# Tuning an antibody Fv against a mouse SH2 domain

An arginine stands just past the end of a helix in the SH2 domain of mouse SH2 domain-containing adapter protein D. That helix and its neighbouring loops formed the target site for an antibody Fv. Every structure and every shift in binding described here was a computational prediction, untested by experiment.

Target: WFHGPLSRAEAENLLSLCKEGSYLVRLSETRAQDCILSLRSNQGSMHLKFARTRENQVVLGQHSGPFPSIPELVLHYSARPLPVQGAEHLALLYPV

Starting Fv: VH: QVQLQESGAEVMKPGASVKISCKATGYTFTDAIMEWMKQRPGGGLEYIGEIIPLSGLAYYNEKFKGKATFTADTSSNTAYMQLSSLTSEDSAVYYCARLHRGDSYWGQGTTLTVSS VL: DIELTQSPATLSVTPGDSVSLSCRASQSVKRFLHWYQQKSHEPPRLLIKYASTLASGIPSRFSGSGSGTDFTLSINSVETEDFGMYFCGQNSSLPTTFGGGTKLEIK

Predicted starting complex, target first:
């Protein structure tokens, strides 16, 4: 599910034929240090930036708990509602 | 094919501790969450908590904090739950369950009997 | 904690009957409601995930519906192998919680 450098448009092309709950993680091509979660919803693709806390933990949006790394965060949300407004009906079900 | 093999039935005295094992086969152990549940005779199911074997990060239901402790050994693909300071209230069947992409697969259960 | 209330507590039917089991949540769980079957001396088995998605290997006579707080498990033409306990469970909010169960028994 990790794709390295991948543009938003390329991520959307990969997700365009996928069912709701399909996702990938990519590196931003315009902000090279940013990791992006790209996911398919019933209203199209969404793109969410991972952030780090001062303790070097990973978060997704304002309401995610901190995790030691992106793989742990993805595992936690692989069965549960995403902690992001507008995506609370989605889980990370289908890695692309 | 996914299989979860739990350790055998235990009979324990009050105040003791027990460690229940759950050996996983048929999938990549670090690609899923391991949940733990309790089922008392005639009672419903209770969620104890879960562990992410990839890192050892655990979540405990508040009701079981201080009672249960989870560990995972990725070299043996085995998850463990330790129950401390046993009382008769801990007599139950304990299940491990693999949670992966919304799929839930349960072990056979470990019967724990705590008697004075 | 989100409370799940199942009804009825017991449902007595003849094989071939169609039945519906109810699960109600104390607050919205969206579609993060799952159904499990537990036969005597066996662990629970996942039947329906995310309110309405049939789990792998589960016969099509099982179906689920609902979202938010009100959910239904339906069994079209009950077979003898279907008797046992049925639980709903939610993982929309930690801790995961389960309903008290519905016993499906032969009439």
């Amino acid at each position: 599910w990790f794709h390295g450098p991948l543009s938003r448009a390329e991520a959307e092309n990969l997700l365009s034929l996928c069912k709701e709950g399909s996702y990938l993680v990519r590196l931003s091509e315009t902000r090279a240090q940013d990791c992006i979660l790209s996911l398919r919803s019933n209203q199209g693709s969404m793109h969410l930036k991972f952030a780090r806390t001062r303790e070097n933990q990973v978060v997704l949006g304002q309401h995610s708990g901190p995790f030691p790394s992106i793989p742990e965060l993805v595992l936690h949300y692989s069965a549960r509602p995403l902690p992001v407004q507008g995506a609370e009906h989605l889980a990370l079900l289908y890695p692309v | 094919q996914v299989q979860l093999q739990e350790s055998g039935a235990e009979v324990m005295k009050p105040g003791a501790s027990v460690k229940i094992s759950c050996k996983a086969t048929g999938y990549t152990f670090t690609d899923a969450i391991m949940e733990w549940m309790k089922q008392r005779p005639g009672g419903g199911l209770e969620y104890i908590g879960e562990i992410i074997p990839l890192s050892g990060l655990a979540y405990y239901n508040e009701k079981f904090k201080g009672k249960a402790t989870f560990t995972a050994d990725t070299s043996s693909n085995t998850a463990y739950m330790q129950l401390s300071s046993l009382t008769s209230e801990d007599s139950a069947v304990y299940y491990c369950a693999r949670l992966h992409r919304g799929d839930s697969y349960w072990g056979q259960g470990t019967t724990l009997t705590v008697s004075s | 904690d989100i409370e799940l209330t199942q009804s009825p507590a017991t449902l007595s039917v003849t094989p071939g009957d169609s039945v519906s089991l109810s699960c109600r949540a104390s607050q919205s769980v969206k579609r993060f409601l799952h159904w499990y079957q537990q036969k005597s001396h066996e662990p629970p088995r996942l039947l329906i995930k995310y309110a309405s998605t049939l789990a792998s290997g589960i016969p099509s006579r099982f179906s689920g519906s609902g979202s938010g707080t009100d959910f239904t498990l339906s069994i079209n033409s009950v077979e003898t192998e279907d008797f046992g306990m049925y639980f709903c469970g939610q993982n929309s909010s930690l801790p995961t919680t389960f309903g008290g169960g519905t016993k499906l028994e032969i009439k």

Numbering is sequential along each chain, and residues not labelled heavy-chain or light-chain belong to the target. At the start, heavy-chain E50 formed a salt bridge with the arginine, R80.

## 1. Heavy-chain S55L

Heavy-chain S55L was far inferior to the starting design by the score. The serine, in CDR-H2, had hydrogen-bonded to E72 on the helix. A leucine side chain cannot do this, which may explain the result, although the mutant could not be placed reliably on the target.

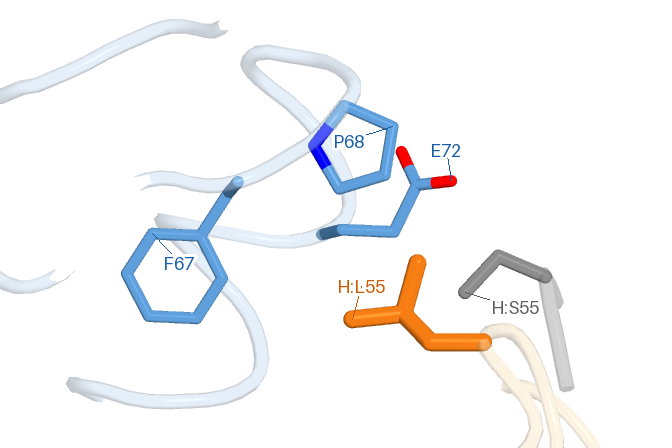
Heavy-chain S55L beside F67, P68 and E72, with the old side chain gray, the new one orange and target residues blue. These views use one predicted model apiece and draw its polar contacts as dashes; the text counts only contacts that most of the models share.

## 2. Heavy-chain S55K and light-chain S92R

Pairing heavy-chain S55K with light-chain S92R left the score about level, so the starting design stayed. The lysine lay against E72 and hydrogen-bonded to it through its own backbone. In CDR-L3, the arginine rested on P81, which the serine had only grazed. These contacts may have offset the loss of the heavy-chain hydroxyl.

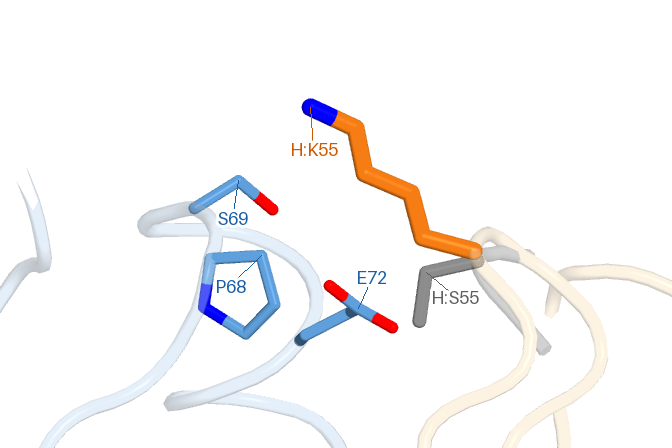
Heavy-chain S55K near P68, S69 and E72.

## 3. Heavy-chain G102M

Heavy-chain G102M was superior by the score and gave the best design so far. The CDR-H3 glycine had scarcely reached S78, A79 and L93, whereas methionine settled against A79 and L93, probably covering exposed nonpolar surface. Light-chain F32 also gained contact with L90, and light-chain Y50 moved its hydrogen bond from the backbone of A79 to that of H89.

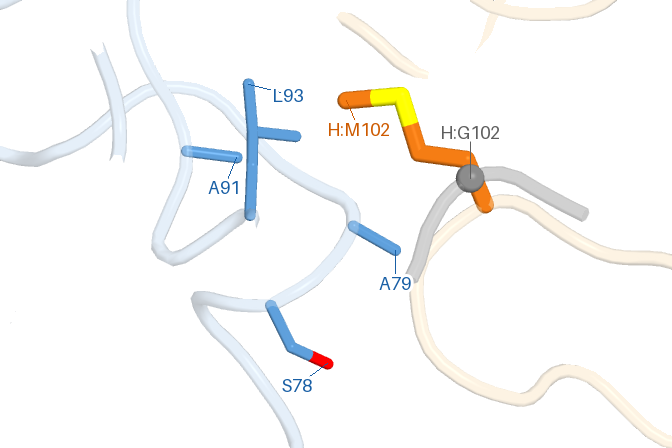
Heavy-chain G102M among S78, A79, A91 and L93.

## 4. Light-chain F32H

With light-chain F32H, the design was far inferior to the best so far. The CDR-L1 phenylalanine had nestled among A79, R80, P81, H89, L90 and A91. Histidine is smaller and more polar, and presumably suited this niche poorly, but no dependable model of the complex emerged.

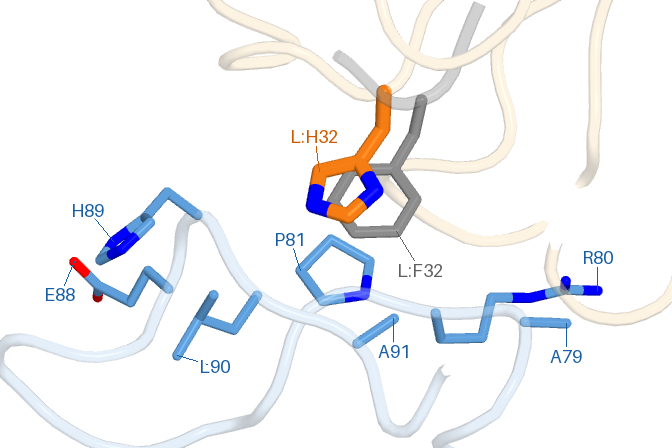
Light-chain F32H with A79 to P81 and E88 to A91.

## 5. Light-chain N91R

Light-chain N91R proved superior by the score and was carried forward. The CDR-L3 asparagine's hydrogen bond to the A79 backbone disappeared, and the arginine brought a positive charge close to R80, which would ordinarily be unfavorable. Heavy-chain R101 gained contact with S78, but the contacts did not readily explain the improvement.

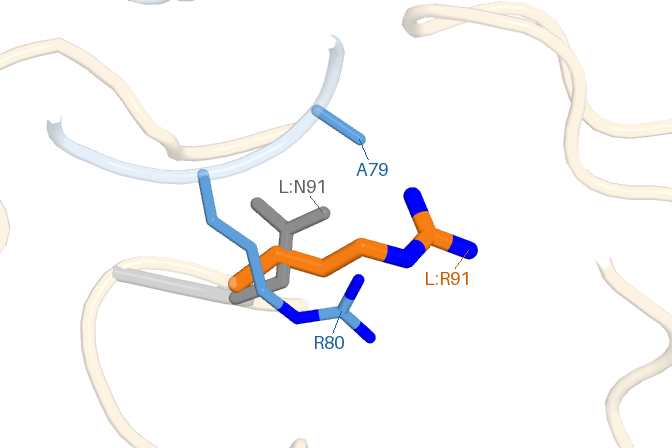
Light-chain N91R beside A79 and R80.

## 6. Light-chain R91L and S92W

Together, light-chain R91L and S92W were far inferior by the score. The leucine removed the like-charge pairing and bonded to R80 through its own backbone, while the tryptophan covered P81 and E88. Heavy-chain H100 and R101 gained contacts, but heavy-chain L99 and M102 left A79, and light-chain K30 left E88. This rearrangement may have been costly, though neither mutation could be blamed alone.

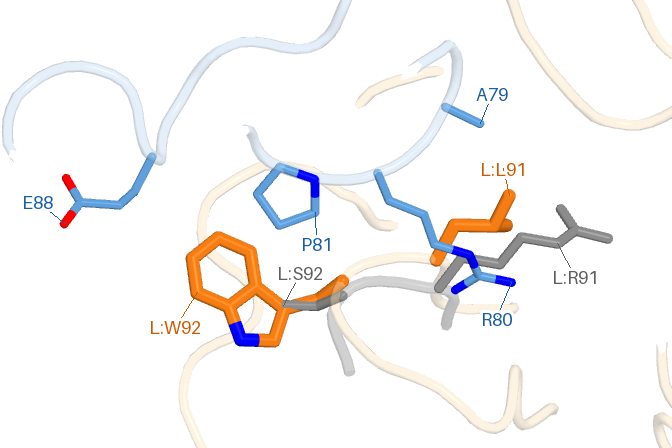
Light-chain R91L and S92W near A79, R80, P81 and E88.

## 7. Heavy-chain L57F and light-chain F32S

Combining heavy-chain L57F with light-chain F32S produced a far inferior design. The new CDR-H2 phenylalanine reached P68 as well as F67, but the serine retained only P81 from the broad patch that the light-chain ring had covered. Light-chain Y50 also lost L93. The emptied niche was the likelier cause, although the pair did not isolate it.

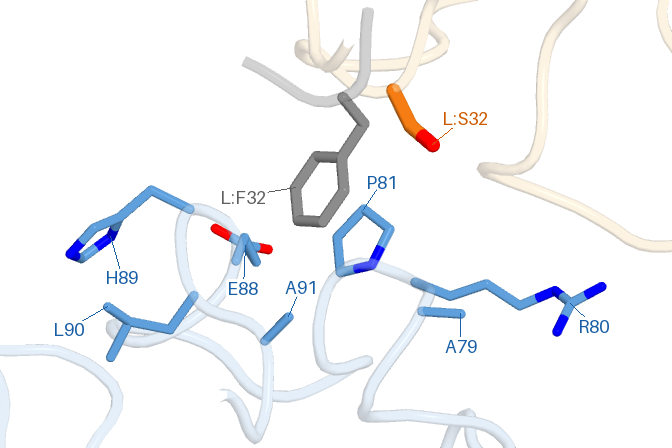
Light-chain F32S with A79 to P81 and E88 to A91.

## 8. Heavy-chain I52F and light-chain L94Y

The design carrying heavy-chain I52F and light-chain L94Y was superior by the score, and both mutations were kept. Where the CDR-H2 isoleucine had touched E72, phenylalanine spanned F67, E72, L75 and H76. The CDR-L3 leucine had only brushed H76 and R80; tyrosine, with its ring and hydroxyl, lay against both and hydrogen-bonded to both. Light-chain R91 also gained a bond from its backbone to R80. Either mutation, or both, could have supplied the benefit.

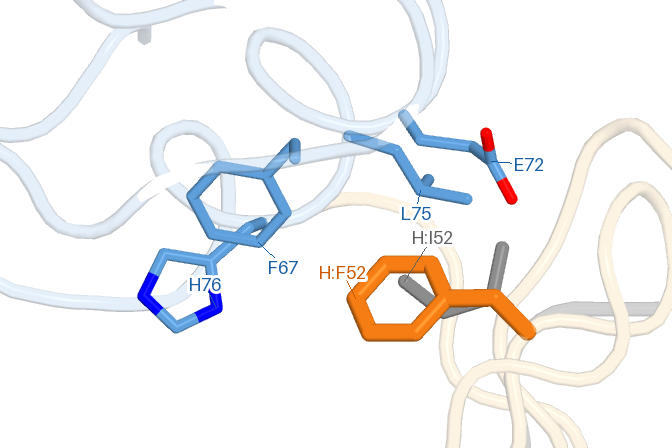
Heavy-chain I52F beside F67, E72, L75 and H76.

## 9. Heavy-chain M102G and light-chain Y94L

Two reversions, heavy-chain M102G and light-chain Y94L, made a design inferior to the best so far. Glycine gave up the packing against A79 and L93, and leucine lost the hydrogen bonds to H76 and R80. The result supported the larger residues as a pair without apportioning their value.

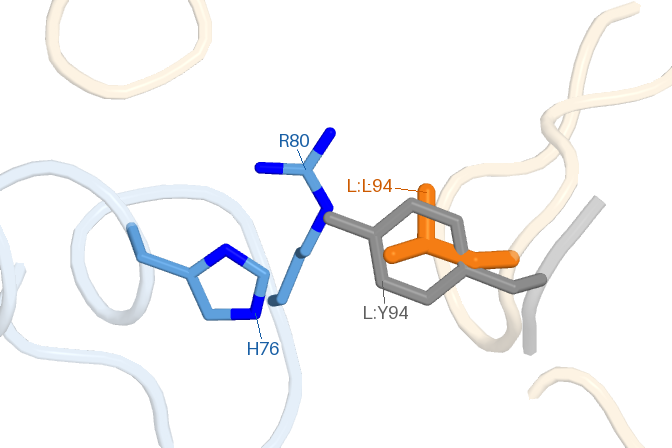
Light-chain Y94L beside H76 and R80.

## 10. Light-chain F32L

By the score, light-chain F32L was far inferior. Leucine, like serine earlier, held on to P81 alone. Hydrophobicity therefore seemed insufficient here, and the niche probably called for the size and flat face of a phenyl ring.

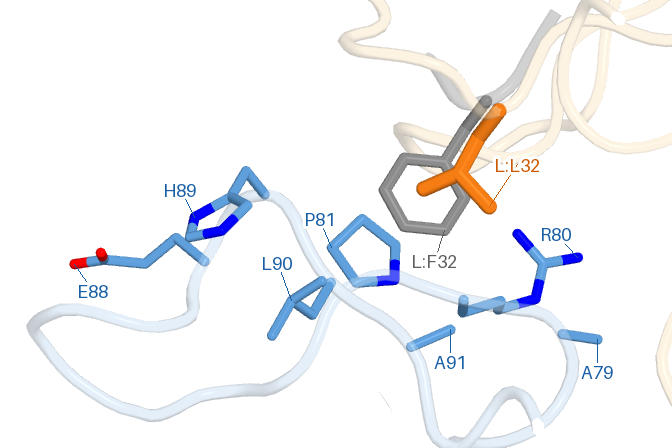
Light-chain F32L with A79 to P81 and E88 to A91.

## 11. Heavy-chain L57Y and M102V

Heavy-chain L57Y with M102V came out inferior by the score. Tyrosine preserved the contacts with F67 and P68 and added a hydrogen bond to the P66 backbone. The shorter, branched valine touched A79 but fell short of L93. That lost reach may have outweighed the new bond, though the tyrosine's own effect was unknown.

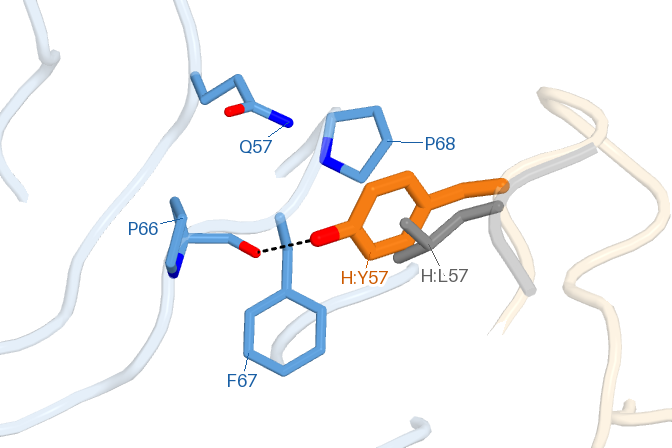
Heavy-chain L57Y near the target's Q57, P66, F67 and P68.

## 12. Heavy-chain L57M and R101Q

The score hardly moved with heavy-chain L57M and R101Q, and neither was kept. Methionine met F67 and P68 as leucine had, while the CDR-H3 glutamine retained S78 but lost P95. Unless the mutations cancelled each other, the arginine's charge and its contact with P95 mattered little.

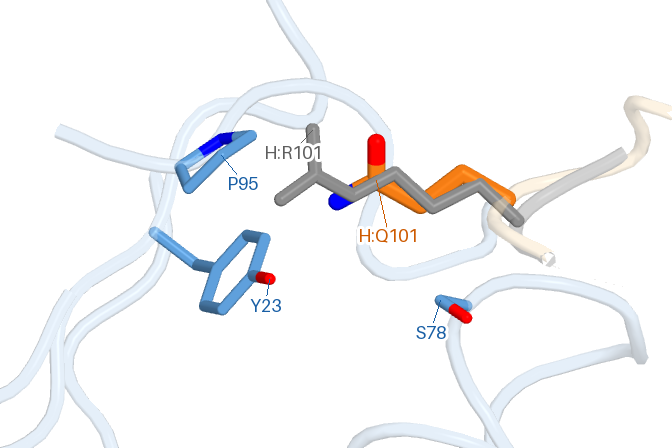
Heavy-chain R101Q near Y23, S78 and P95.

## 13. Light-chain R91K

Light-chain R91K was about equal to the best design so far, so arginine stayed. Lysine reproduced the backbone hydrogen bond, the packing and the like-charge approach to R80, suggesting that either long, basic side chain could serve.

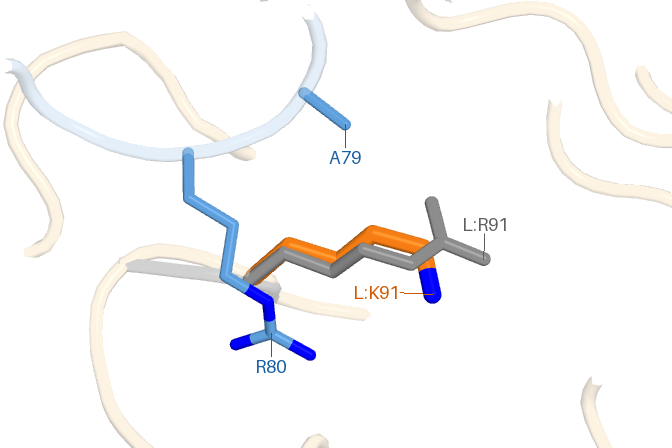
Light-chain R91K beside A79 and R80.

## 14. Heavy-chain S55D

Introducing heavy-chain S55D made the design inferior by the score. Aspartate still touched P68, but it lost the serine's side-chain and backbone hydrogen bonds to E72 and set one carboxylate near another. Both the missing bonds and charge repulsion probably contributed.

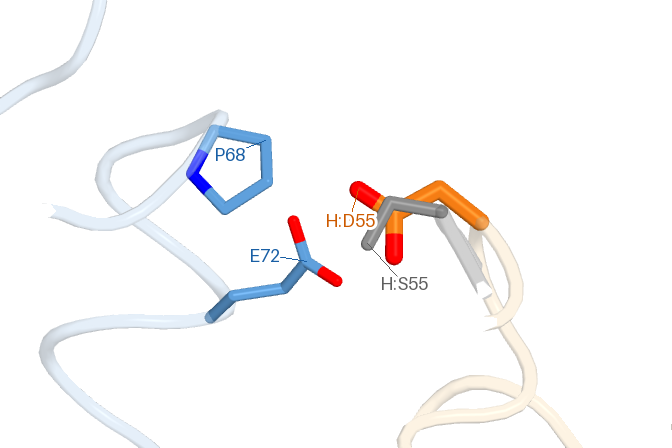
Heavy-chain S55D beside P68 and E72.

## 15. Heavy-chain F52L

Heavy-chain F52L scored on a par with the best design so far and was not adopted. Leucine kept F67, E72 and L75 but lost H76, and heavy-chain L57 slipped off P68. An aromatic ring thus appeared dispensable at this position.

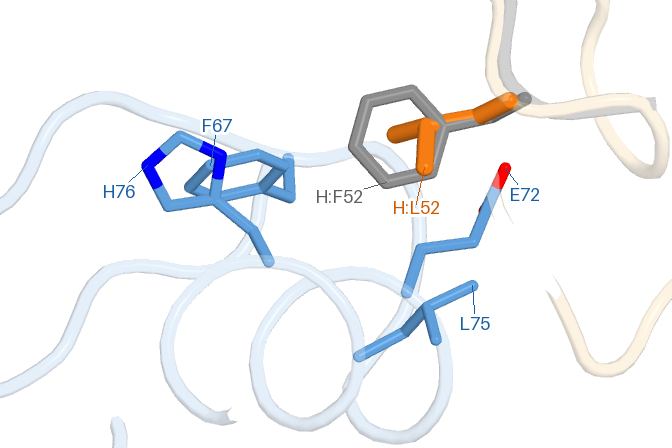
Heavy-chain F52L beside F67, E72, L75 and H76.

## 16. Heavy-chain L54M

Heavy-chain L54M made no appreciable difference to the score, and leucine was retained. Both side chains leaned on E72 from CDR-H2, and the more flexible methionine found no additional partner.

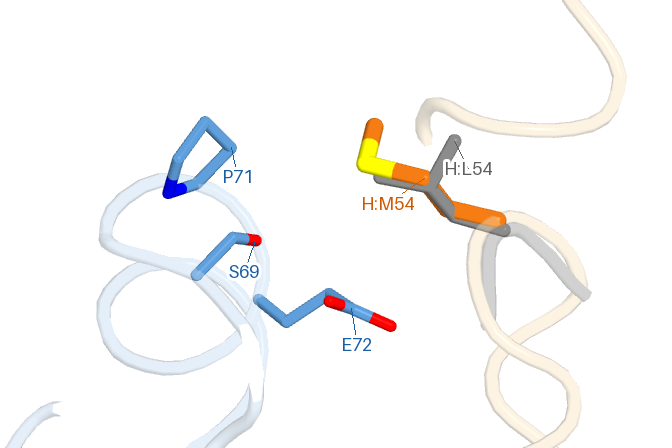
Heavy-chain L54M near S69, P71 and E72.

## The resulting Fv

Design 8 was the best overall, far superior to the start by the score and with a confidently predicted interface. It carried heavy-chain I52F and G102M and light-chain N91R and L94Y.

Final Fv: VH: QVQLQESGAEVMKPGASVKISCKATGYTFTDAIMEWMKQRPGGGLEYIGEIFPLSGLAYYNEKFKGKATFTADTSSNTAYMQLSSLTSEDSAVYYCARLHRMDSYWGQGTTLTVSS VL: DIELTQSPATLSVTPGDSVSLSCRASQSVKRFLHWYQQKSHEPPRLLIKYASTLASGIPSRFSGSGSGTDFTLSINSVETEDFGMYFCGQRSSYPTTFGGGTKLEIK

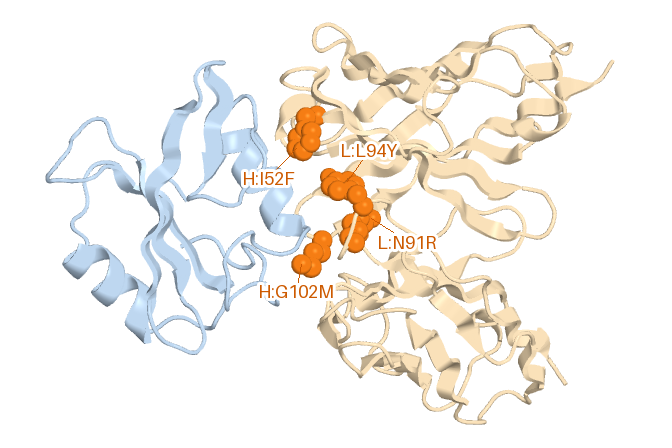
The final complex, with the target pale blue, the Fv pale orange and the side chains that differ from the start as orange spheres.

## What this target wants from a binder

The predictions favored phenylalanine at light-chain 32, seated between the A79 to P81 and H89 to A91 segments, and a long nonpolar methionine at heavy-chain 102, spanning A79 and L93. They also favored a hydrogen-bond donor for E72, such as serine, at heavy-chain 55. Around R80, the preferred arrangement combined the heavy-chain E50 salt bridge, which was never varied, with arginine or lysine at light-chain 91. Tyrosine at light-chain 94 and phenylalanine at heavy-chain 52 helped as a pair, and leucine could replace the latter. Heavy-chain 54, 57 and 101 appeared more tolerant.

Predicted binding suffered most when light-chain 32 became smaller or more polar, when heavy-chain 55 became leucine, or when light-chain R91L accompanied S92W. The predictions also argued against an acid facing E72 and, from paired mutations only, against shortening heavy-chain 102.